Researcher: The target is the nitrogen fixation protein NifZ: MDESRFRIGEMVFASARILNDGGLPDLALDAVIAEAGSKGVVVRCGHLAELPDAEVFLVRFEDAGGTLGPPVGCLAEELASAPPA

The starting binder is a nanobody, numbered sequentially rather than by an antibody scheme: EVQLVESGGGLVKPGGSLRLSCAASGFTISNRLLAWFRQAPGKEREFVSAIFRSGITHYADSVKGRFTISRDNAKNSLYLQMNSLRAEDTAVYYCAAHQGGFRGSNIDSDSYYWGQGTLVTVSS

In silico complex, binder last:
């Protein structure tokens, strides 16, 4: 089943561990940005250059203390509207 | 030097299959978004398929169910298995790799490495 698109301001959850792919230069390659189940908020929506069907959502995930981190690009498949089981 | 080199193109009859390969050198593909595009004569380049580091794949509607993208990180190579080929699949096929990561906020950047292309002709 296709998942719904997410809206700006929507609370979302990482459906799997999210790693730095090199796009956040202040973090090491493959550094963990969010563990599966991490809660965050969508702050921007768009799509990758040259890939019009590849939606990307910028999400600020909460750290262990509840502080929001920087915006992180996520695919729709990497996010869920509800906490994973 | 960064290079992407496609191979495996050729002439095939409708209904046939081809497997395209793309060998990368000068960089490691393992953490990158990789994609295939194609350009038919007189048309704009169009998206065919993409594969992300996570294994998530995307396909253009016109090729879903017929084409399969895959990667082999040990061989630093990207592949496109094309089945049930049709005349409209005739095009030069290009391998592409996103230069940076998409985790940053500049998600509409068009910074890709591009190969030179391999010709696929589907004809009776």

Where do they meet?

Modeller: All structures and outcomes here are computed predictions, not measurements. The target offers a hydrophobic patch around Leu48, Leu51, Val56 and Leu75, bordered by Arg44, several glutamates and the Asp21-Gly22-Gly23 loop. The binder covers it mainly with CDR3 and CDR2, helped by framework residues.

Researcher: Does F52Y/R53S/S105V reduce affinity for the target?

Modeller: No, predicted affinity increases greatly. In CDR2, Tyr52 keeps the target's Leu75 but leaves Leu48, and Ser53 trades arginine's salt bridge with target Asp30 for a hydrogen bond to Asp21. In CDR3, position 105 gives up a backbone hydrogen bond to target Arg44, and the valine settles against Leu48, a plausible hydrophobic match. No substitution can be credited alone, and all three enter the parent sequence, the best design so far.

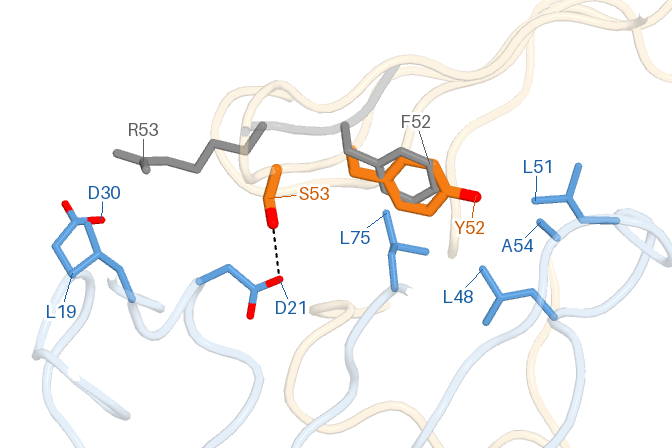
F52Y and R53S near target Asp21, Asp30, Leu48 and Leu75, with old side chains gray, new ones orange and target residues blue. These views use one predicted model apiece and draw its polar contacts as dashes; the text goes by what most predictions agree on, which may be fewer bonds.

Researcher: Determine whether binding rises after F102I.

Modeller: No, it is predicted to fall. The binder's Phe102, in CDR3, lies against target Leu48, Val56, Gly73, Cys74 and Leu75. Isoleucine keeps the leucines and the backbone hydrogen bond to target Asp21, but seems too small to replace the ring. Phenylalanine stays.

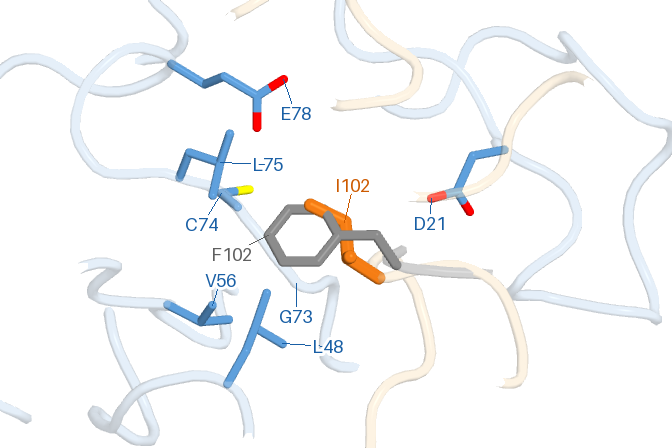
F102I among target Leu48, Val56, Gly73, Cys74 and Leu75.

Researcher: Up, down or flat: binding after S54N?

Modeller: Flat, in the prediction. Ser54 in CDR2 only grazes target Glu78, whereas asparagine hydrogen-bonds to it. That bond may merely repay the cost of displacing water. The parent sequence is unchanged.

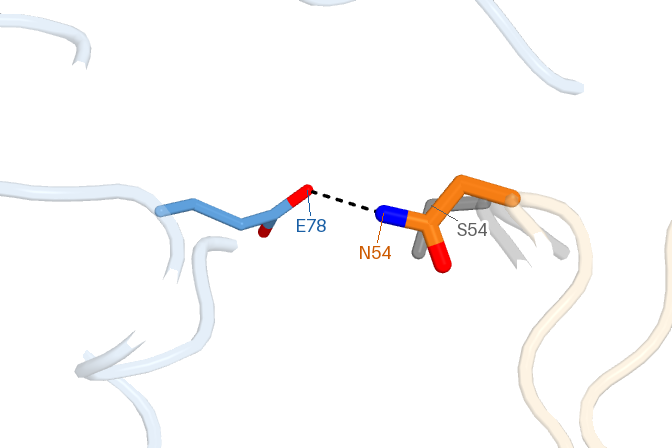
S54N beside target Glu78.

Researcher: How would you classify the effect of D108I on binding?

Modeller: As a large predicted decrease. Asp108 in CDR3 forms a salt bridge with target Arg44, while isoleucine only brushes the target's His47 and Ala49. A charge pair is apparently lost for little hydrophobic burial, so aspartate stays.

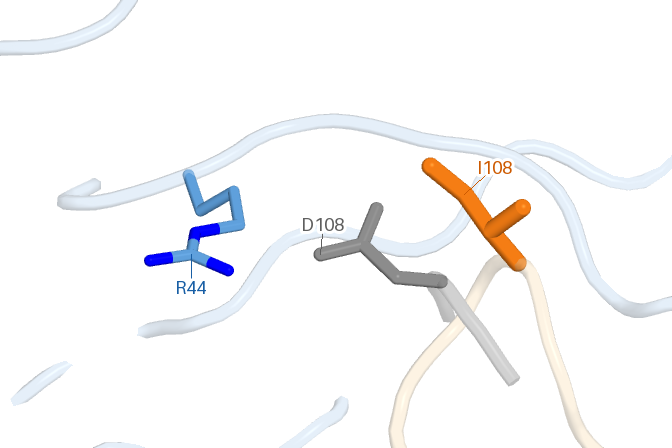
D108I beside target Arg44.

Researcher: Is the D110W variant likely to gain or lose affinity?

Modeller: It is expected to lose a great deal. Asp110 in CDR3 touches target Leu48 and Ala49 and hydrogen-bonds to the latter's backbone. Tryptophan retains only the leucine contact, suggesting that a small polar group fits better here. It is not kept.

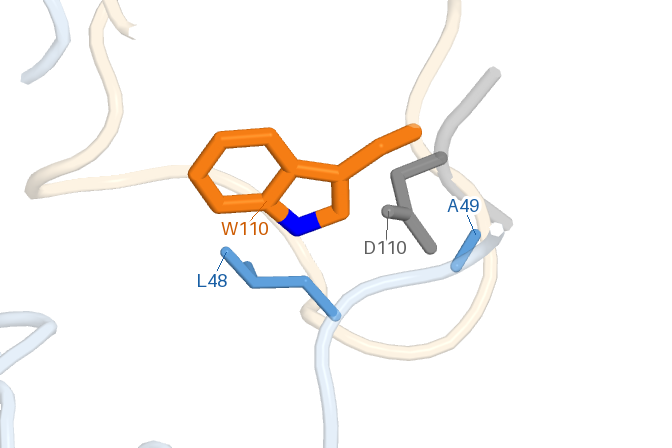
D110W beside target Leu48 and Ala49.

Researcher: Does Y52F/F102S/D110N reduce affinity?

Modeller: Yes, predicted affinity drops sharply. The binder cannot be placed reliably, so there are no new contacts to read. Removing the ring from binder position 102 is a reasonable suspect given F102I, but this round cannot separate that from losing the hydroxyl at 52 or the charge at 110. The parent sequence stands.

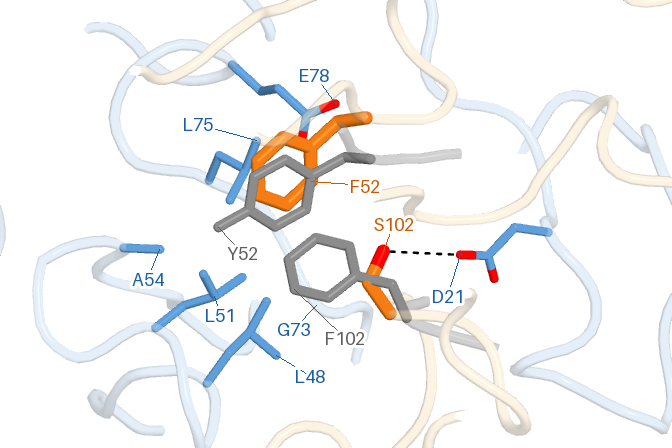
F102S and Y52F with target Asp21, Leu48, Gly73 and Leu75.

Researcher: Does binding rise after Y112F?

Modeller: Yes, modelled binding rises. Tyr112 in CDR3 hydrogen-bonds to the backbone of target Ala49 and touches Glu50. Without the hydroxyl, the ring rests against the target's Leu48, Glu50 and Leu51. Contact with the leucines seems to outweigh losing both that bond and the salt bridge from binder Arg45 to target Glu50. Phe112 joins the parent sequence.

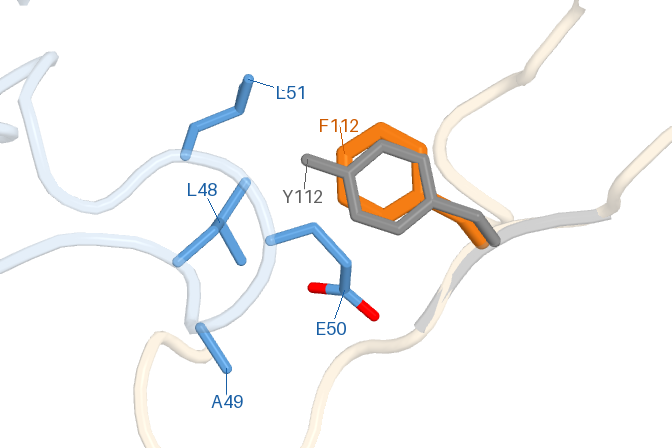
Y112F beside target Leu48, Ala49, Glu50 and Leu51.

Researcher: Is binding up, down or flat after G101R/I107V/F112Y?

Modeller: Far down, by prediction, and no dependable complex emerges to explain it. These CDR3 substitutions put a long cation near the target's Asp21 loop, shorten a side chain lying against its Arg44, Gly46, His47 and Val56, and undo the previous round. Their shares are unknown, and none is kept.

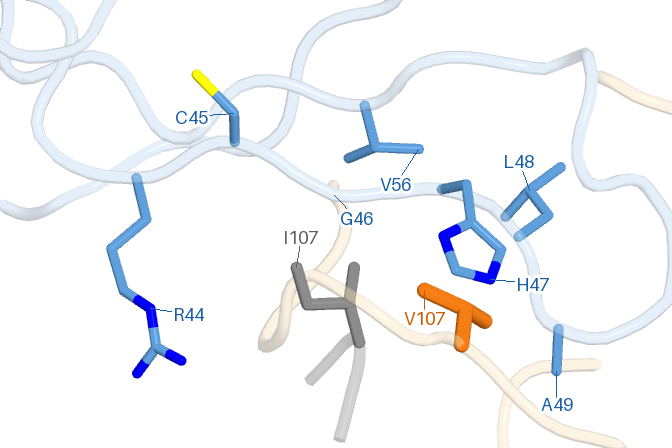
I107V with target Arg44, Gly46, His47 and Val56.

Researcher: Classify binding after F102Q as increased, decreased or unchanged.

Modeller: Greatly decreased in the prediction, again without a trustworthy placement. Polar, flexible glutamine is probably a poor substitute for a ring covering target Val56, Gly73, Cys74 and Leu75. Together with F102I, this suggests that both shape and hydrophobicity matter. The binder keeps Phe102.

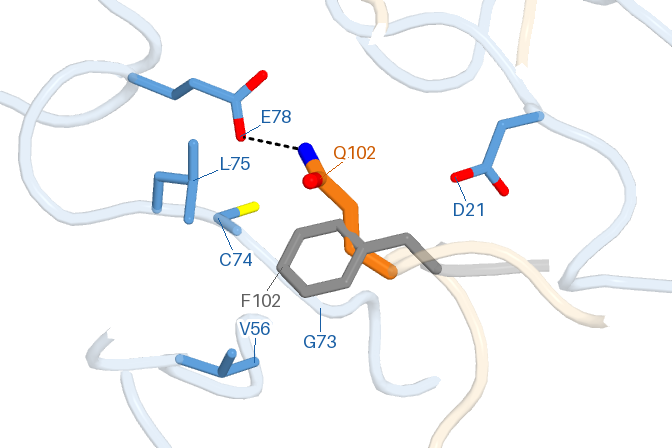
F102Q with target Val56, Gly73, Cys74 and Leu75.

Researcher: Assess whether Y52F/G101P/V105P gains or loses affinity.

Modeller: A heavy loss is predicted. Binder Phe52 still meets target Leu75, and binder Pro101 lies closer along the target's Asp21 loop than glycine does. Binder Pro105 exchanges target Leu48 for a backbone hydrogen bond to Arg44. The prolines may strain CDR3, whose Arg103 loses its hydrogen bond to the backbone of target Leu19, but no cause is isolated. All three are dropped.

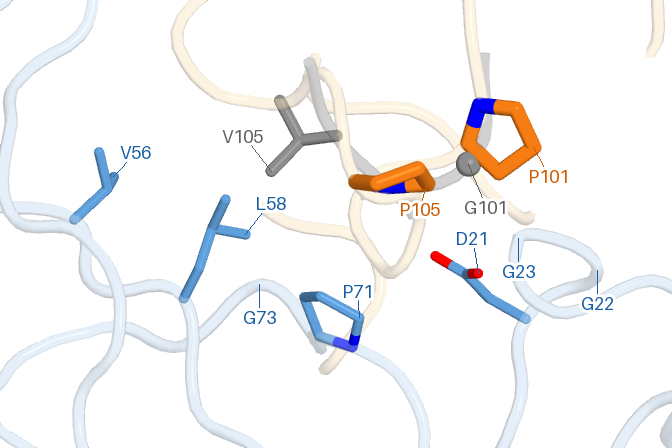
V105P and G101P near target Asp21, Gly22, Gly23, Val56 and Leu58.

Researcher: Does I56K weaken binding?

Modeller: Yes, modelled binding is much weaker. Ile56 in CDR2 spans target Leu75, Glu77 and Glu78. Lysine might seem suited to those acids, yet it forms no salt bridge and loses Glu78, while binder His58 loses packing against target Glu77. A branched hydrophobe appears to fit better, and it stays.

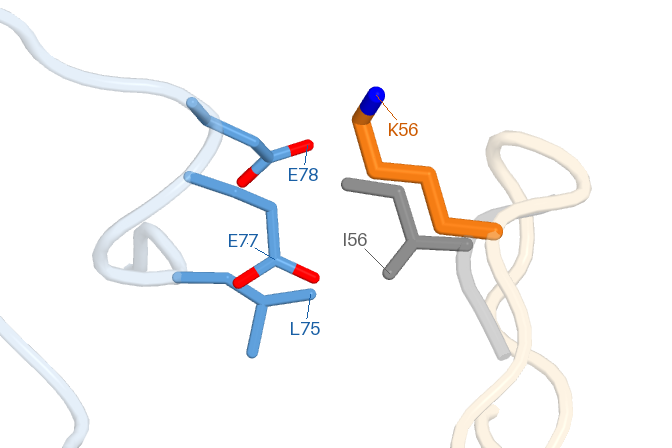
I56K beside target Leu75, Glu77 and Glu78.

Researcher: Determine whether binding rises after I107Y.

Modeller: No, it is predicted to fall steeply. In CDR3, tyrosine keeps isoleucine's contacts with target Arg44, Gly46, His47 and Val56, adds Cys45, and hydrogen-bonds to the backbones of Gly46 and Val56. The contacts do not explain the loss, though crowding or burying a hydroxyl could contribute. Isoleucine remains.

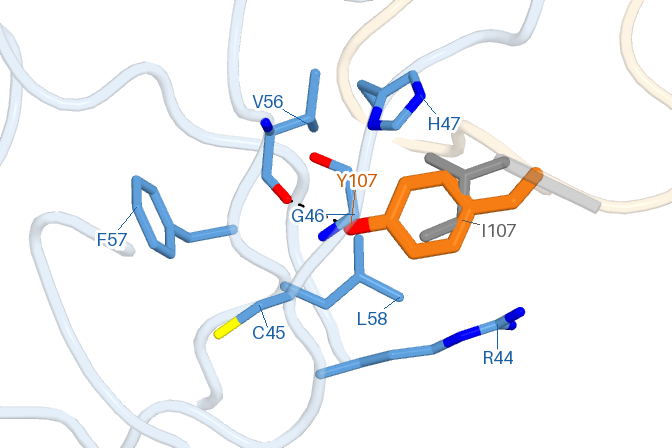
I107Y among target Arg44, Cys45, Gly46, His47 and Val56.

Researcher: Up, down or flat after H58Y?

Modeller: Predicted binding is far down. Both residues hydrogen-bond from CDR2 to target Glu77, but tyrosine touches the target's Ala54 in place of Leu75, and binder Ile56 loses target Glu77. The larger ring may disturb the fit of these neighbours, so histidine is retained.

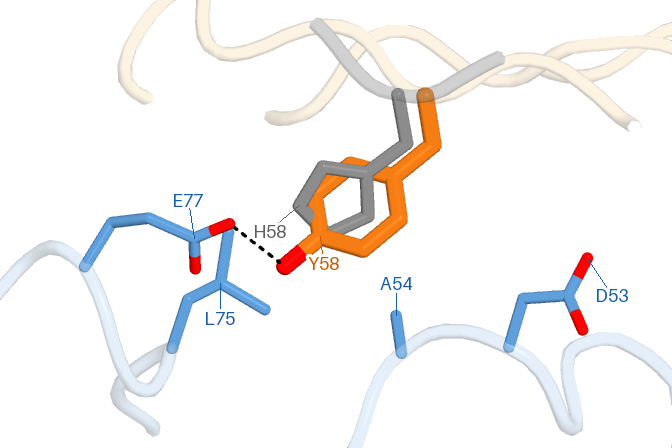
H58Y near target Ala54, Leu75 and Glu77.

Researcher: Classify the effect of I56S/G100R/G101P.

Modeller: Computed binding is greatly decreased. Binder Ser56 hydrogen-bonds to target Glu77 but gives up isoleucine's packing, and binder His58 loses its own bond to that glutamate. In CDR3, position 100 finds no lasting partner as glycine or arginine, while Pro101 meets target Gly22 and Gly23. Either loop could be responsible, and the parent sequence stands.

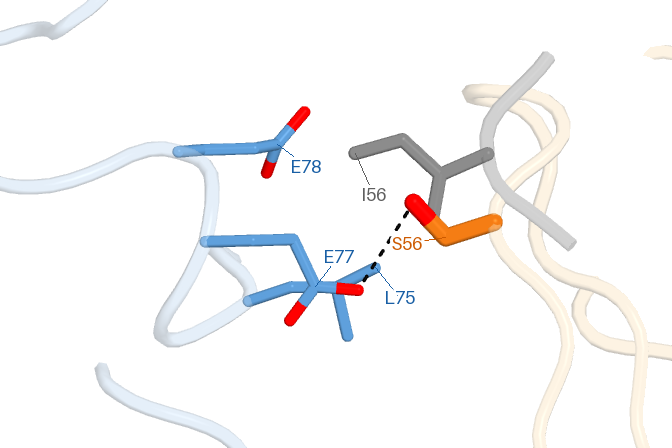
I56S beside target Leu75, Glu77 and Glu78.

Researcher: Is G101Y likely to gain or lose affinity?

Modeller: It is expected to gain. Gly101 in CDR3 scarcely reaches target Asp21 and Gly23, whereas tyrosine lies across Asp21, Gly22 and Gly23. The target's glycines leave their backbone accessible, which plausibly suits a flat ring. Tyr101 enters the parent sequence.

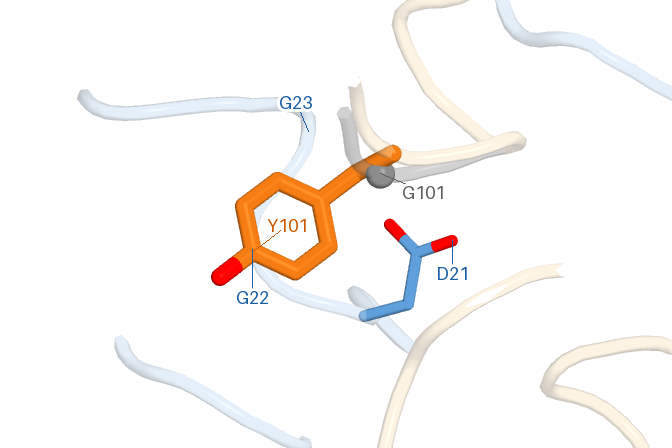
G101Y against target Asp21, Gly22 and Gly23.

Researcher: Does Y101P reduce affinity?

Modeller: Yes, predicted affinity falls a long way. Proline touches the same target loop residues, but binder Arg103 loses its hydrogen bond to the backbone of target Leu19, and binder Ile107 leaves target His47. Proline offers less surface and may constrain CDR3 unfavorably, consistent with both earlier rounds containing it. Tyrosine stays.

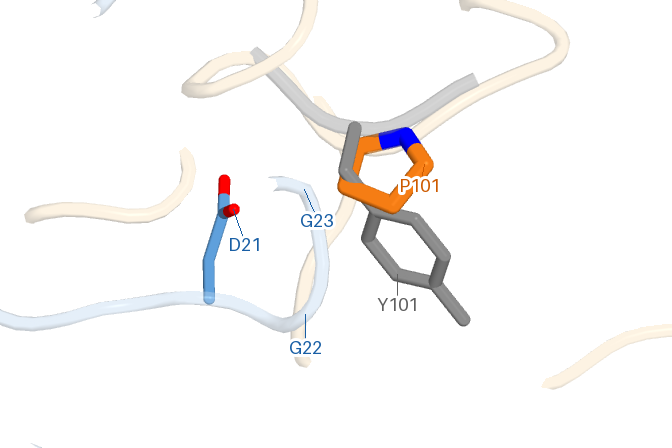
Y101P against target Asp21, Gly22 and Gly23.

Researcher: Does binding rise after F112Q?

Modeller: No, modelled binding drops sharply. Glutamine keeps target Glu50 but loses Leu48 and Leu51. Tyrosine at binder position 112 also misses those leucines, supporting the inference that phenylalanine earns its place by covering them. It remains.

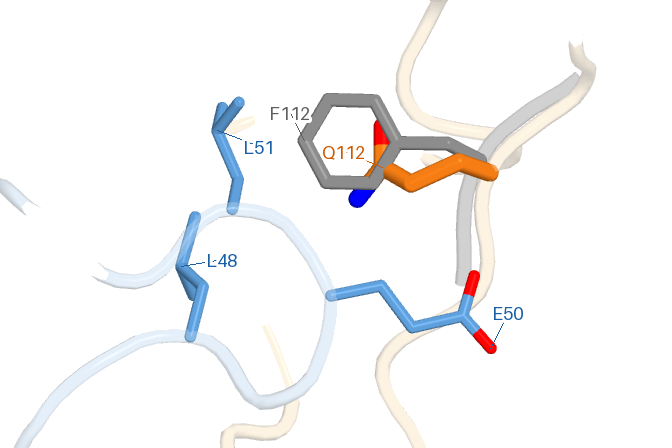
F112Q beside target Leu48, Glu50 and Leu51.

Researcher: Up, down or flat: binding after Y52F/V105S/F112Y?

Modeller: Down, according to the prediction. All three restore starting residues. Binder Phe52 keeps target Leu75, binder Ser105 only skims target Leu48 and Leu58, and binder Tyr112 leaves the leucines for target Ala49. The change at 112 could suffice, so this says little about the other two. None is carried forward.

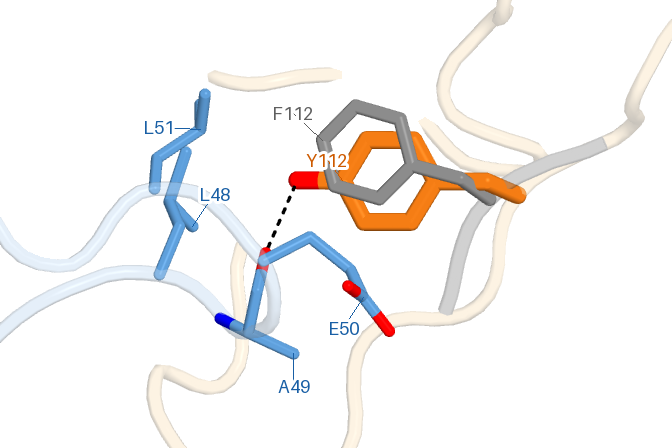
F112Y beside target Leu48, Ala49, Glu50 and Leu51.

Researcher: How would you classify S53T?

Modeller: Predicted binding is essentially unchanged. Threonine in CDR2 still touches target Asp21 but lacks serine's hydrogen bond, so that bond may contribute little. The parent sequence keeps serine.

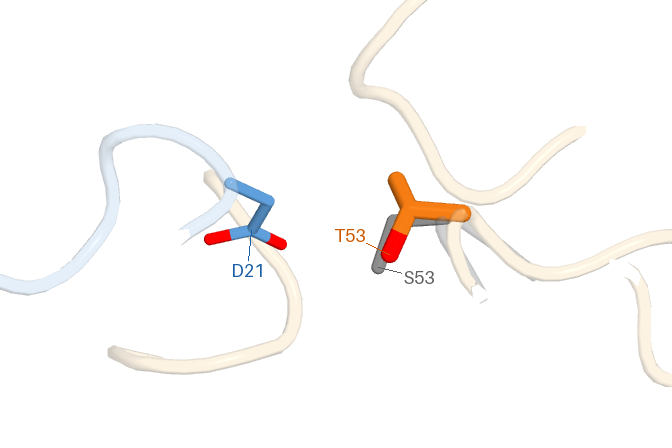
S53T beside target Asp21.

Researcher: Which design comes out best overall?

Modeller: The one carrying F52Y/R53S/G101Y/S105V/Y112F, which has a confidently modelled interface and is predicted to bind far better than the start: EVQLVESGGGLVKPGGSLRLSCAASGFTISNRLLAWFRQAPGKEREFVSAIYSSGITHYADSVKGRFTISRDNAKNSLYLQMNSLRAEDTAVYYCAAHQGYFRGVNIDSDSFYWGQGTLVTVSS

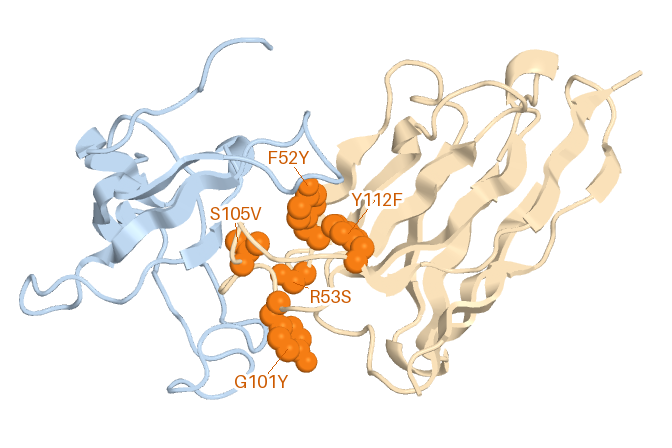
The final complex, with the target pale blue, the binder pale orange and side chains that differ from the start as orange spheres.

Researcher: What does this target want from a binder?

Modeller: The predictions favor well-placed aromatic rings in CDR3: Tyr101 across the target's glycine-rich loop, Phe102 over its Val56 and Gly73 to Leu75, and Phe112 against its Leu48 and Leu51. They also favor isoleucine at binder positions 56 and 107, His58 facing target Glu77, and Asp108 paired with target Arg44. The binder's Tyr52, Ser53 and Val105 are supported only as a group. Its Arg103 bonds to the target's backbone and Glu78, but is never varied.

The predictions disfavor replacing the binder's Phe102, Phe112 or Ile56 with polar side chains, putting proline at 101, removing the charge at 108, or fitting larger rings at 58, 107 or 110. An extra hydrogen bond is no assurance of improvement, and matching the shape of the target's nonpolar surface appears to matter more.